Student: The target is a y4mF-family transcriptional regulator from Providencia, a protein that helps control gene expression, and the sequence shown may be only one domain of it.
Target sequence: MKIIEIQNQKNIPLSHYVGQLIRKARIQNGITGTELAKQVYLSQQQISRYERGQTGFQLDVLLRLLSALNMNESEMKAFFSHVVEQTEKLPEGIKAYSEDYFK
The binder is a nanobody, numbered straight along its chain.
Starting binder sequence: QVQLVESGGGLAQAGGSLRLSCAASGRTSDIAAMAWFRQPPGKEREFVAAGITKNGKTYYADSVKGRFTISRDNAKNTVYLQMNSLKPEDTAVYYCAASELSPFLEEEFFSYWGQGTQVTVSS

The two are predicted to dock like this:
């Protein structure tokens, strides 16, 4: 069992944060976890684990989720730009390789 | 990239009305949502209303539902906030904001901000 110790190594809050964004987007679209699961060919329990940050995202799964949440290509670019900008505010593990850190 | 300019703020009496305008210019084709936020004196900035470009849906904070109406003139890339039945609690700096990412209404998703316009409602 992979514990959310990823969250304690400063890289975990990114998956947890992204999971929260997926949940918020789902609720804003007015659909249930079961409906989202059907649309992306996952189980409802898998959707719940993604949304709670208990599973890391494979890139293709994340893109399917964003598409099912009505994000077009421009919005997907904005989503990833937002996530990257938020790494400045996440625990130190992700920031260990910031440009200022290595100069 | 995108500039937002608010206008229409000012002083009103309780029960009165004001109409705010926000004109967007620059790279407006990627705007997915436009919104109004406000910052009351001594408080954190809070969501007021939003309009989603692609489907026209509107969203309102509970505190303004039924009193405020957001609308958009697509030809001018301008969004409006009609504020009716104003209360002293509506006193705040009102900010126009725009996002390239539509399903999120939290302020961290809005990349472009106007300078704000003061609305003051006296009793």
């Amino acid at each position: 069992m992979k514990i959310i110790e990823i969250q304690n190594q400063k890289n975990i809050p990114l998956s947890h944060y992204v999971g929260q964004l997926i949940r918020k987007a789902r609720i804003q679209n007015g659909i249930t976890g079961t409906e989202l699961a059907k649309q992306v060919y996952l189980s409802q329990q898998q959707i719940s684990r993604y949304e709670r940050g208990q599973t890391g995202f494979q890139l293709d799964v994340l893109l399917r989720l964003l598409s099912a949440l009505n994000m077009n290509e421009s919005e997907m670019k904005a989503f990833f730009s937002h996530v990257v900008e938020q790494t400045e505010k996440l625990p130190e593990g992700i920031k260990a390789y910031s440009e200022d850190y290595f100069k | 990239q995108v500039q937002l300019v608010e206008s229409g703020g000012g002083l009103a009496q309780a029960g009165g009305s004001l109409r705010l305008s926000c004109a967007a210019s620059g790279r407006t084709s990627d705007i997915a949502a436009m919104a109004w936020f406000r910052q009351p004196p001594g408080k954190e900035r809070e969501f007021v209303a939003a309009g989603i470009t692609k489907n026209g849906k509107t969203y309102y904070a509970d505190s303004v539902k039924g009193r405020f109406t957001i609308s958009r003139d697509n030809a001018k890339n301008t969004v409006y906030l009609q504020m009716n039945s104003l209360k002293p609690e509506d006193t705040a700096v009102y900010y126009c904001a725009a996002s390239e990412l539509s399903p999120f209404l939290e302020e961290e998703f809005f990349s472009y901000w106007g300078q704000g316009t003061q609305v003051t409602v006296s009793s």
Where on the target does it sit?

Tutor: Mostly on helices. One stretch offers Leu21, Lys24, Ala25, Gln28 and Asn29; another offers Glu75, Ala78, Phe79 and His82, with Asn70 and Met71 in a nearby loop. It is a greasy patch edged with charge. The binder's third loop, residues 101 to 109, does most of the touching, and Lys54 in the second loop adds a salt bridge to Glu75. Both the structures and the rankings here are computed from modelled interfaces, not measured.

Student: Take a double mutant of the starting design, the first baseline: leucine 101 to isoleucine with phenylalanine 109 to serine. What do those residues do?

Tutor: Both are in the third loop. Leu101 lies against the target's Met71, Glu75, Ala78 and Phe79, while Phe109 covers Leu21 and His82. The mutant ranks far lower, so the baseline stays. Neither new side chain is placed reliably, so there are no contacts to compare. Serine probably gives up too much greasy surface, but the pair can't be separated here.

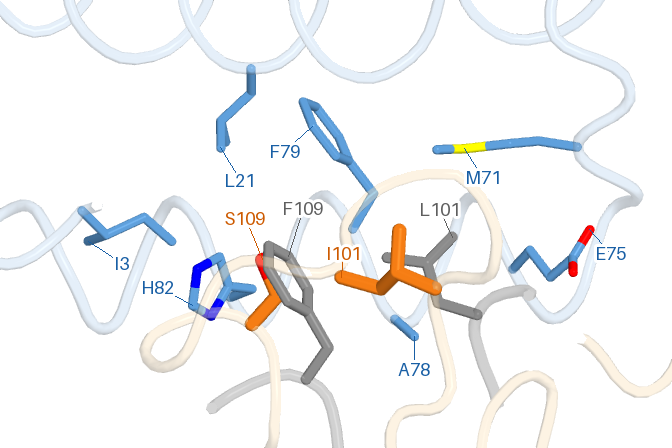
Leucine 101 to isoleucine and phenylalanine 109 to serine, near target Leu21, Met71, Glu75, Phe79 and His82; old side chains are gray, new ones orange, target residues blue. The close-ups each come from a single predicted structure, whose polar contacts are dashed; the text goes by what most predictions agree on, which may be fewer bonds.

Student: And phenylalanine 109 to asparagine, alone?

Tutor: The baseline residue is again the ring over Leu21 and His82. This mutant also ranks far lower, and the model gives Asn109 no dependable position. With a single mutation, the drop belongs to position 109: a small polar side chain is likely a poor stand-in for a large greasy ring beside Leu21.

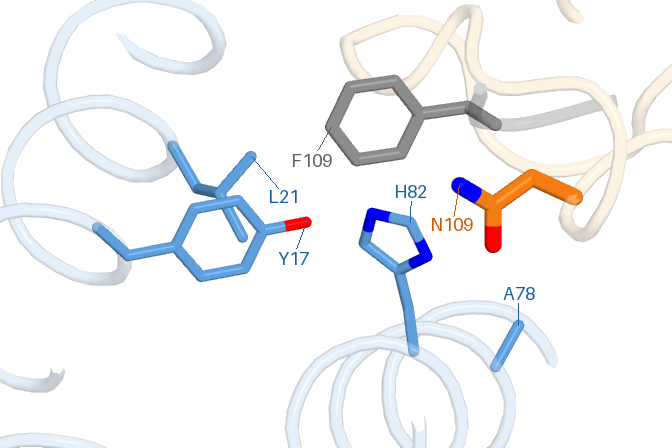
Phenylalanine 109 to asparagine, with target Tyr17, Leu21, Ala78 and His82.

Student: Now proline 103 to leucine together with phenylalanine 109 to tyrosine.

Tutor: Pro103, in the middle of the third loop, rests on the target's Ala25; Phe109 has its usual partners. The result ranks far lower, and the baseline is kept. Neither replacement has a trustworthy pose, so the contacts don't explain the fall or say which mutation matters more.

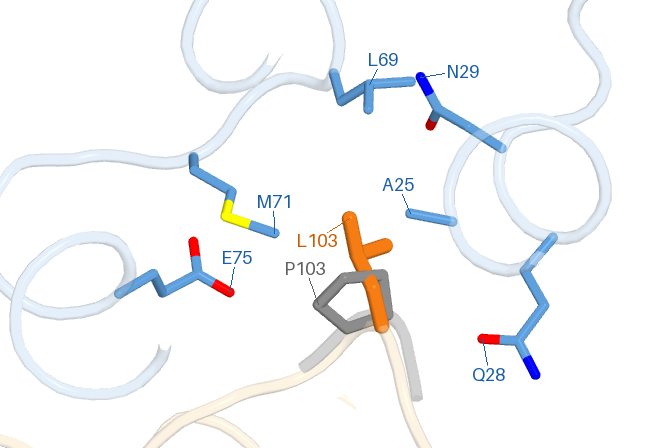
Proline 103 to leucine, with target Ala25, Gln28, Leu69 and Met71.

Student: What about proline 103 to serine?

Tutor: That proline touches only Ala25. The mutant ranks level with the baseline, which therefore stays. Ser103 still sits against Ala25, though Leu101 loses its contact with Met71. Serine is small enough to keep the same neighbor, which may be why so little changes.

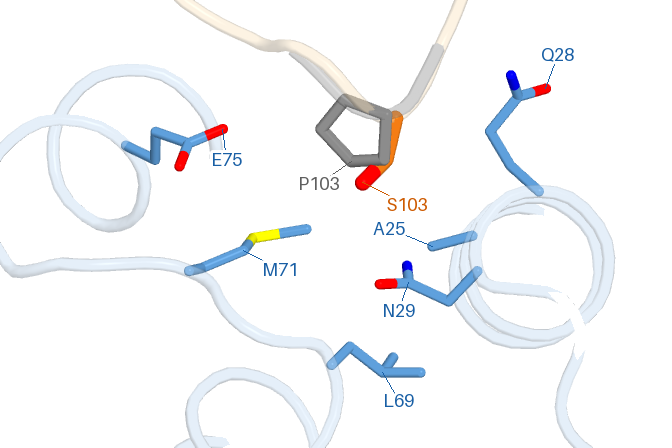
Proline 103 to serine, with target Ala25, Gln28, Asn29 and Met71.

Student: Next, asparagine 55 to aspartate plus leucine 101 to phenylalanine.

Tutor: Asn55, in the second loop, has no lasting contact with the target, whereas Leu101 touches Met71, Glu75, Ala78 and Phe79. The pair ranks lower and is dropped. Both new side chains are poorly placed by the model. A bulky ring may not fit where leucine does, but the aspartate can't be ruled out as a cause.

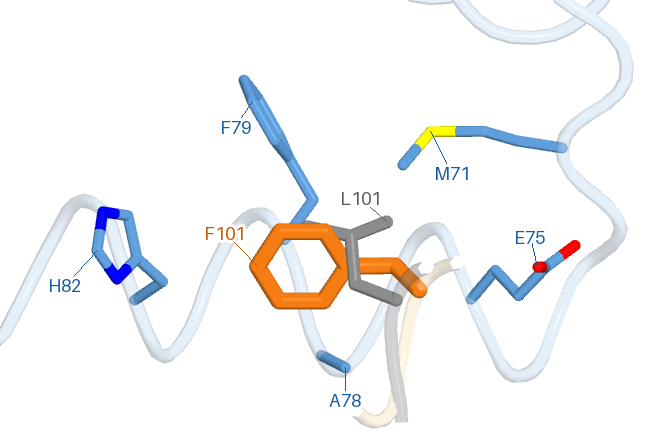
Leucine 101 to phenylalanine, with target Met71, Glu75, Ala78 and Phe79.

Student: And lysine 54 to histidine with proline 103 to leucine?

Tutor: The Lys54 side chain hydrogen-bonds to the backbone of Asn70 and forms the salt bridge with Glu75; Pro103 rests on Ala25. This mutant ranks lower, leaving the baseline in place. His54 holds nothing steadily. Leu103 gains ground, reaching Ala25, Leu69 and Met71, with a backbone hydrogen bond to Gln28, but Leu101 loses Met71 and Phe104 loses Lys24. The missing salt bridge is a likely cost, though the two mutations aren't tested apart.

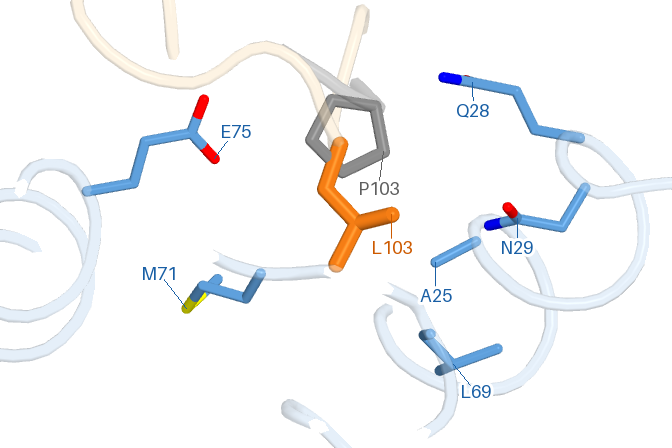
Proline 103 to leucine, with target Ala25, Gln28, Leu69 and Met71.

Student: Glutamate 100 to leucine?

Tutor: Glu100, at the near end of the third loop, only grazes the target's Glu75 and Ala78. The mutant ranks about equal, so the baseline is unchanged. Leu100 grazes the same two residues, and Phe104 loses its contact with Phe79. Probably little depends on a side chain that touches so lightly.

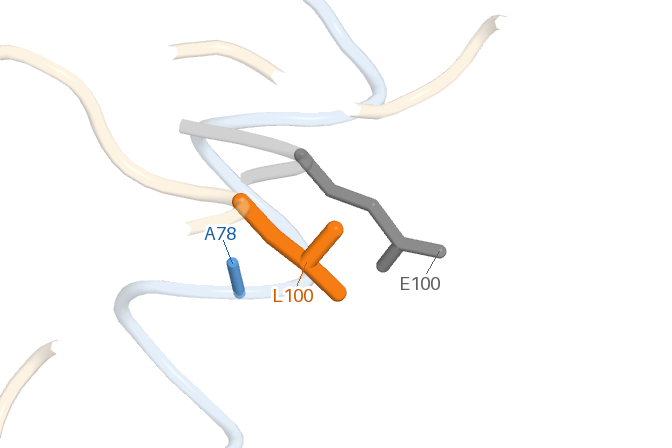
Glutamate 100 to leucine, with target Ala78.

Student: Back at 103, proline to tyrosine.

Tutor: The proline's one partner is still Ala25. Again the ranking hardly moves, and the baseline remains. Tyr103 leaves Ala25 for Gln28 and Asn29, while Leu101 gives up Met71. The new contacts may simply offset the lost ones.

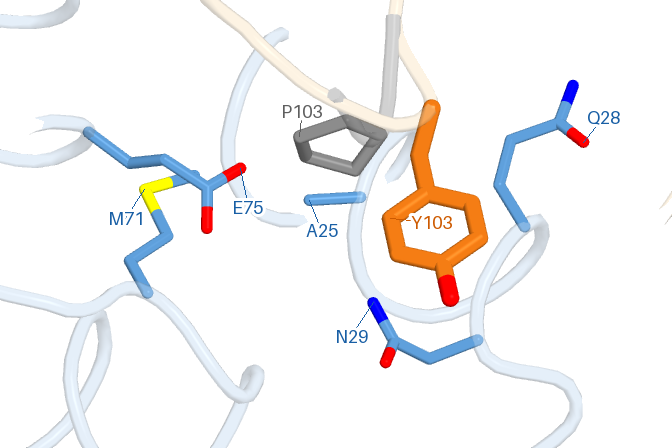
Proline 103 to tyrosine, with target Ala25, Gln28, Asn29 and Met71.

Student: Phenylalanine 109 to tyrosine on its own, then.

Tutor: Phe109 covers Leu21 and His82, and tyrosine keeps the ring while adding a hydroxyl. It ranks lower, so phenylalanine stays. Tyr109 touches the same two residues, so the contact list doesn't explain the loss. Perhaps the added polar group is unwelcome in a greasy spot.

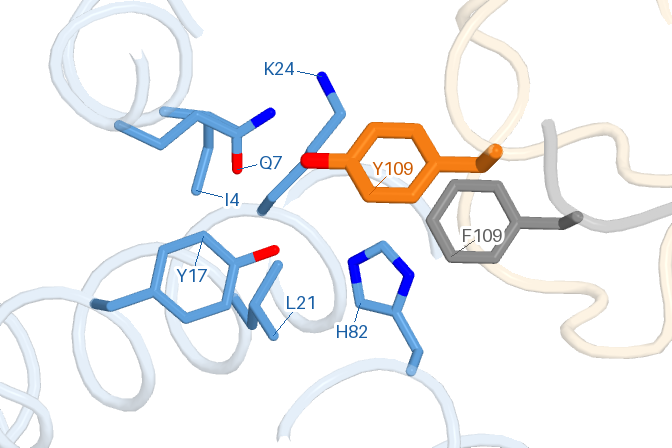
Phenylalanine 109 to tyrosine, with target Tyr17, Leu21, Lys24 and His82.

Student: Phenylalanine 104 to tyrosine, with serine 111 to lysine?

Tutor: Phe104 is the broadest contact in the third loop, lying over Leu21, Lys24, Ala25, Met71 and Phe79. Ser111, at the loop's far end, has no lasting contact. The double mutant ranks higher and becomes the new baseline. Tyr104 keeps all five neighbors, and its side chain adds a hydrogen bond to the backbone of Leu21. Lys111 still touches nothing steadily, and Asp30 in the first loop gains a hydrogen bond to Ser74. The tyrosine's new bond is a plausible reason, but lysine's share is untested.

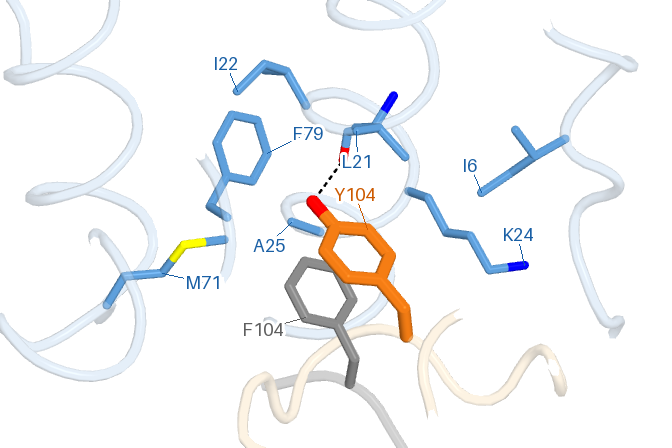
Phenylalanine 104 to tyrosine, with target Leu21, Lys24, Ala25, Met71 and Phe79.

Student: From that baseline, tyrosine 59 to valine and tyrosine 104 to arginine.

Tutor: Tyr59, in the second loop, lies against Gln28 and hydrogen-bonds to it; Tyr104 has the five neighbors and the bond to Leu21. The pair ranks far lower and isn't carried forward. Neither new residue is confidently placed. Arginine brings a positive charge near Lys24, a likely clash of like charges, while valine cannot make tyrosine's side-chain hydrogen bond. How the blame divides is unknown.

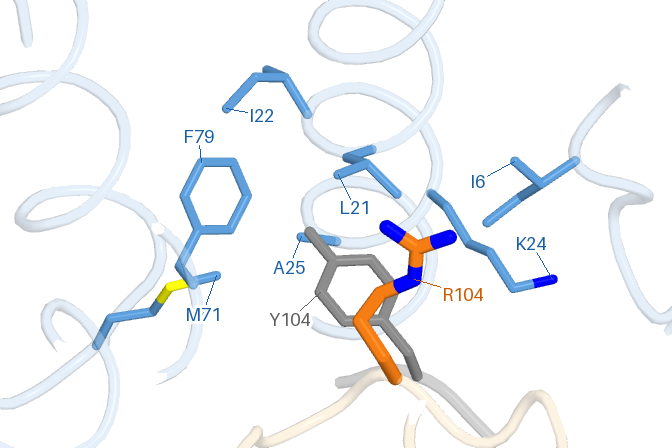
Tyrosine 104 to arginine, laid onto the earlier design's pose, with target Leu21, Lys24, Ala25, Met71 and Phe79.

Student: Serine 102 to arginine with tyrosine 104 back to phenylalanine?

Tutor: Ser102 hydrogen-bonds to Glu75 through both its backbone and its side chain, and Tyr104 is as before. This one ranks far lower too, so the baseline holds. The model can't settle either new side chain. Arginine's charge should suit Glu75, so its bulk is the likelier problem, but the reversal at 104 is mixed in.

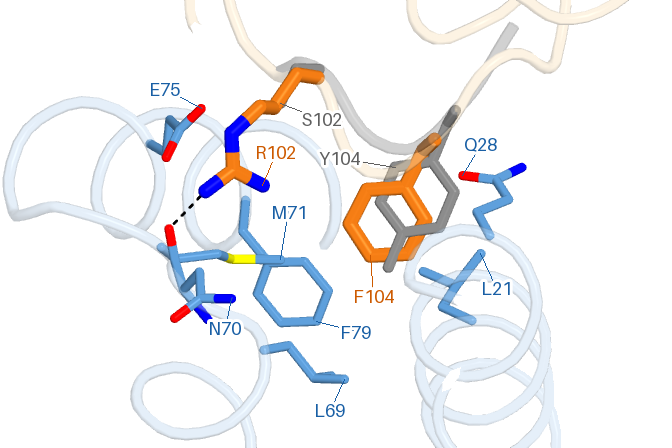
Tyrosine 104 to phenylalanine and serine 102 to arginine, with target Leu21, Met71, Glu75 and Phe79.

Student: Lysine 57 to valine?

Tutor: Lys57, in the second loop, brushes Gln28 and little more. The mutant ranks level, and the baseline stays. Val57 has no lasting contact, and Asp30 loses its hydrogen bond to Ser74. Position 57 seems to carry little of the predicted binding.

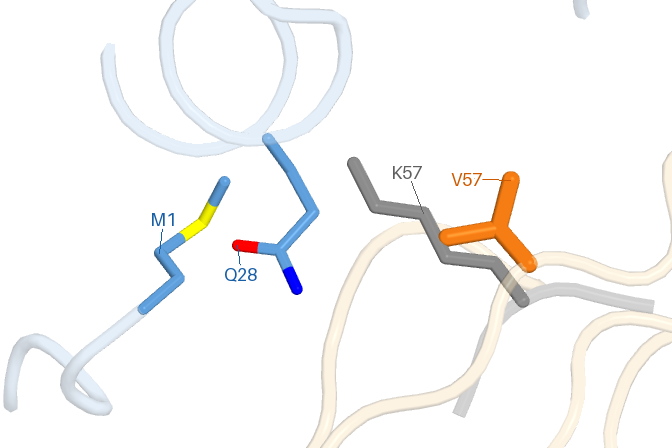
Lysine 57 to valine, with target Met1 and Gln28.

Student: Glutamate 100 to lysine plus phenylalanine 109 to tyrosine.

Tutor: Glu100 lightly meets Glu75 and Ala78; Phe109 covers Leu21 and His82. Together the mutations rank lower and are set aside. Both positions keep their partners, and Lys111 even gains a salt bridge with the target's Glu85, so the contacts don't account for the drop. Tyrosine 109 also ranks lower alone on the earlier baseline, which makes it a suspect, not a proven cause.

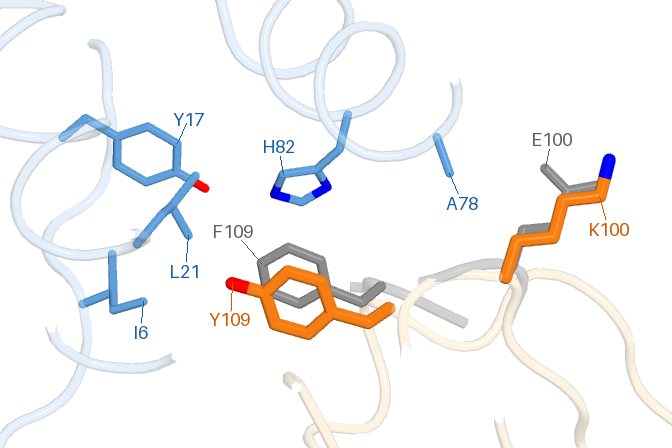
Phenylalanine 109 to tyrosine and glutamate 100 to lysine, with target Leu21, Ala78 and His82.

Student: Proline 103 to serine again, now on the newer baseline?

Tutor: Here Pro103 touches Gln28 and Met71 as well as Ala25. The mutant ranks higher and becomes the baseline. Ser103 keeps Ala25 and gains a hydrogen bond to Asn29, though Leu101 loses Met71. That polar bond may be what tips the balance; it is absent when serine is tried on the starting design.

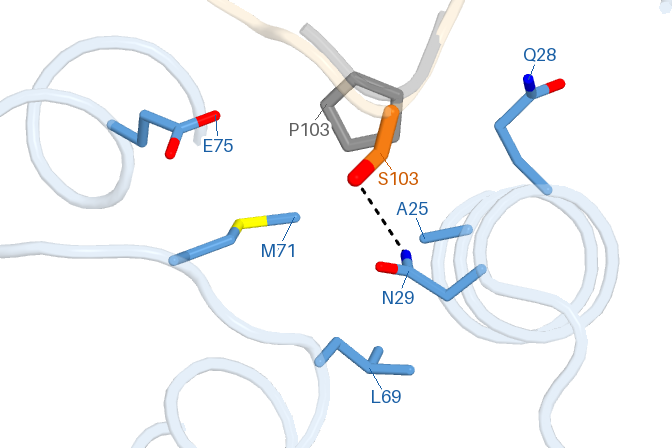
Proline 103 to serine, with target Ala25, Gln28, Asn29 and Met71.

Student: Leucine 105 to histidine?

Tutor: Leu105, in the third loop, lies against Gln28. The mutant ranks far lower, so leucine is retained. His105 has no reliable pose. Trading a greasy side chain for a more polar one is the probable fault, though one contact hardly explains so large a fall.

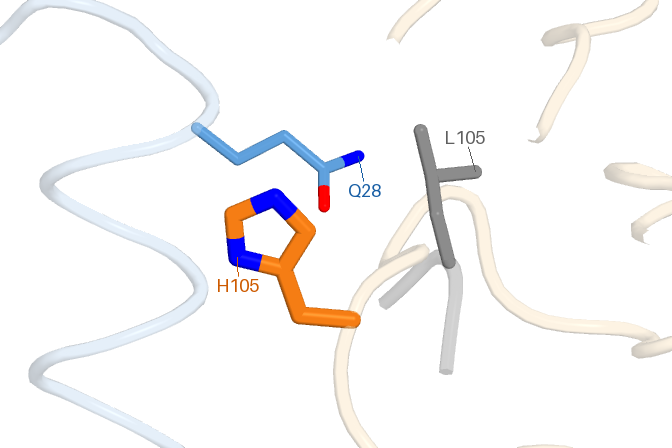
Leucine 105 to histidine, with target Gln28.

Student: And serine 103 to arginine with glutamate 106 to histidine?

Tutor: Ser103 has Ala25 and its bond to Asn29; Glu106 forms a salt bridge with Lys24. The double mutant ranks far lower, and the baseline is kept. Neither replacement is placed with confidence. Histidine can't supply the negative charge that pairs with Lys24, a likely loss, but arginine's part isn't isolated.

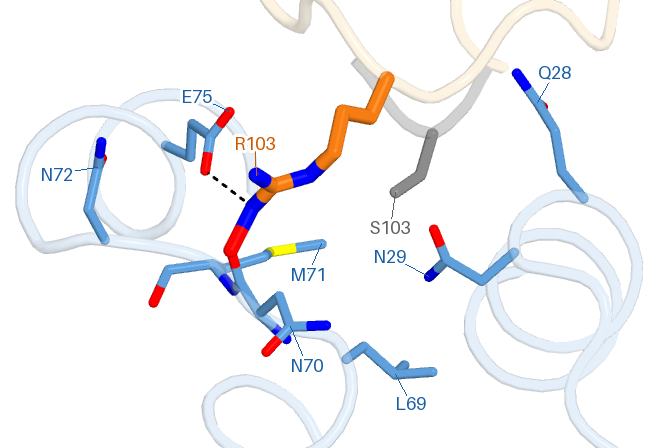
Serine 103 to arginine, with target Gln28, Asn29, Met71 and Glu75.

Student: So which design ends up on top?

Tutor: The one carrying tyrosine 104, lysine 111 and serine 103. It ranks far higher than the starting design, although its modelled interface is only moderately confident.
Best design sequence: QVQLVESGGGLAQAGGSLRLSCAASGRTSDIAAMAWFRQPPGKEREFVAAGITKNGKTYYADSVKGRFTISRDNAKNTVYLQMNSLKPEDTAVYYCAASELSSYLEEEFFKYWGQGTQVTVSS

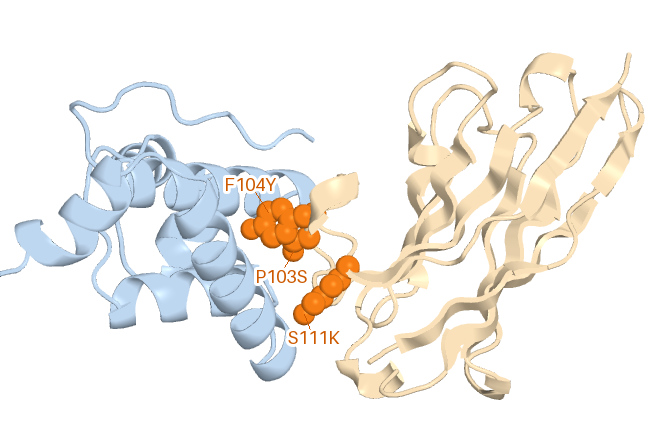
The whole final complex, target pale blue and binder pale orange, with the side chains that differ from the start as orange spheres.

Student: What does this target want from a binder, then?

Tutor: The predictions favor a third loop that is greasy at its core and polar at chosen points. Position 109 wants phenylalanine over Leu21 and His82: serine, asparagine and tyrosine all appear only in lower-ranked mutants, and asparagine and tyrosine fall even alone. Position 105 wants leucine rather than histidine. Leucine also looks best at 101, though isoleucine and phenylalanine were tried only alongside other mutations. At 104, a broad aromatic ring suits the patch, and tyrosine's bond to Leu21 probably helps; arginine there is best avoided, with the caveat that it came with a second change.

Position 103 is more forgiving. Proline, serine and tyrosine rank level on the starting design, and serine pulls ahead once tyrosine 104 and lysine 111 are in place, so a mutation's value can depend on its surroundings. Around the rim, charge should be matched: lysine 54 with Glu75, glutamate 106 with Lys24. Keeping serine at 102 and tyrosine at 59 is also sensible, though all four of these positions were tested only in pairs. Positions 57 and 100 touch the target lightly, and changing either one alone barely shifts the ranking. Whether any of these designs really binds remains unknown.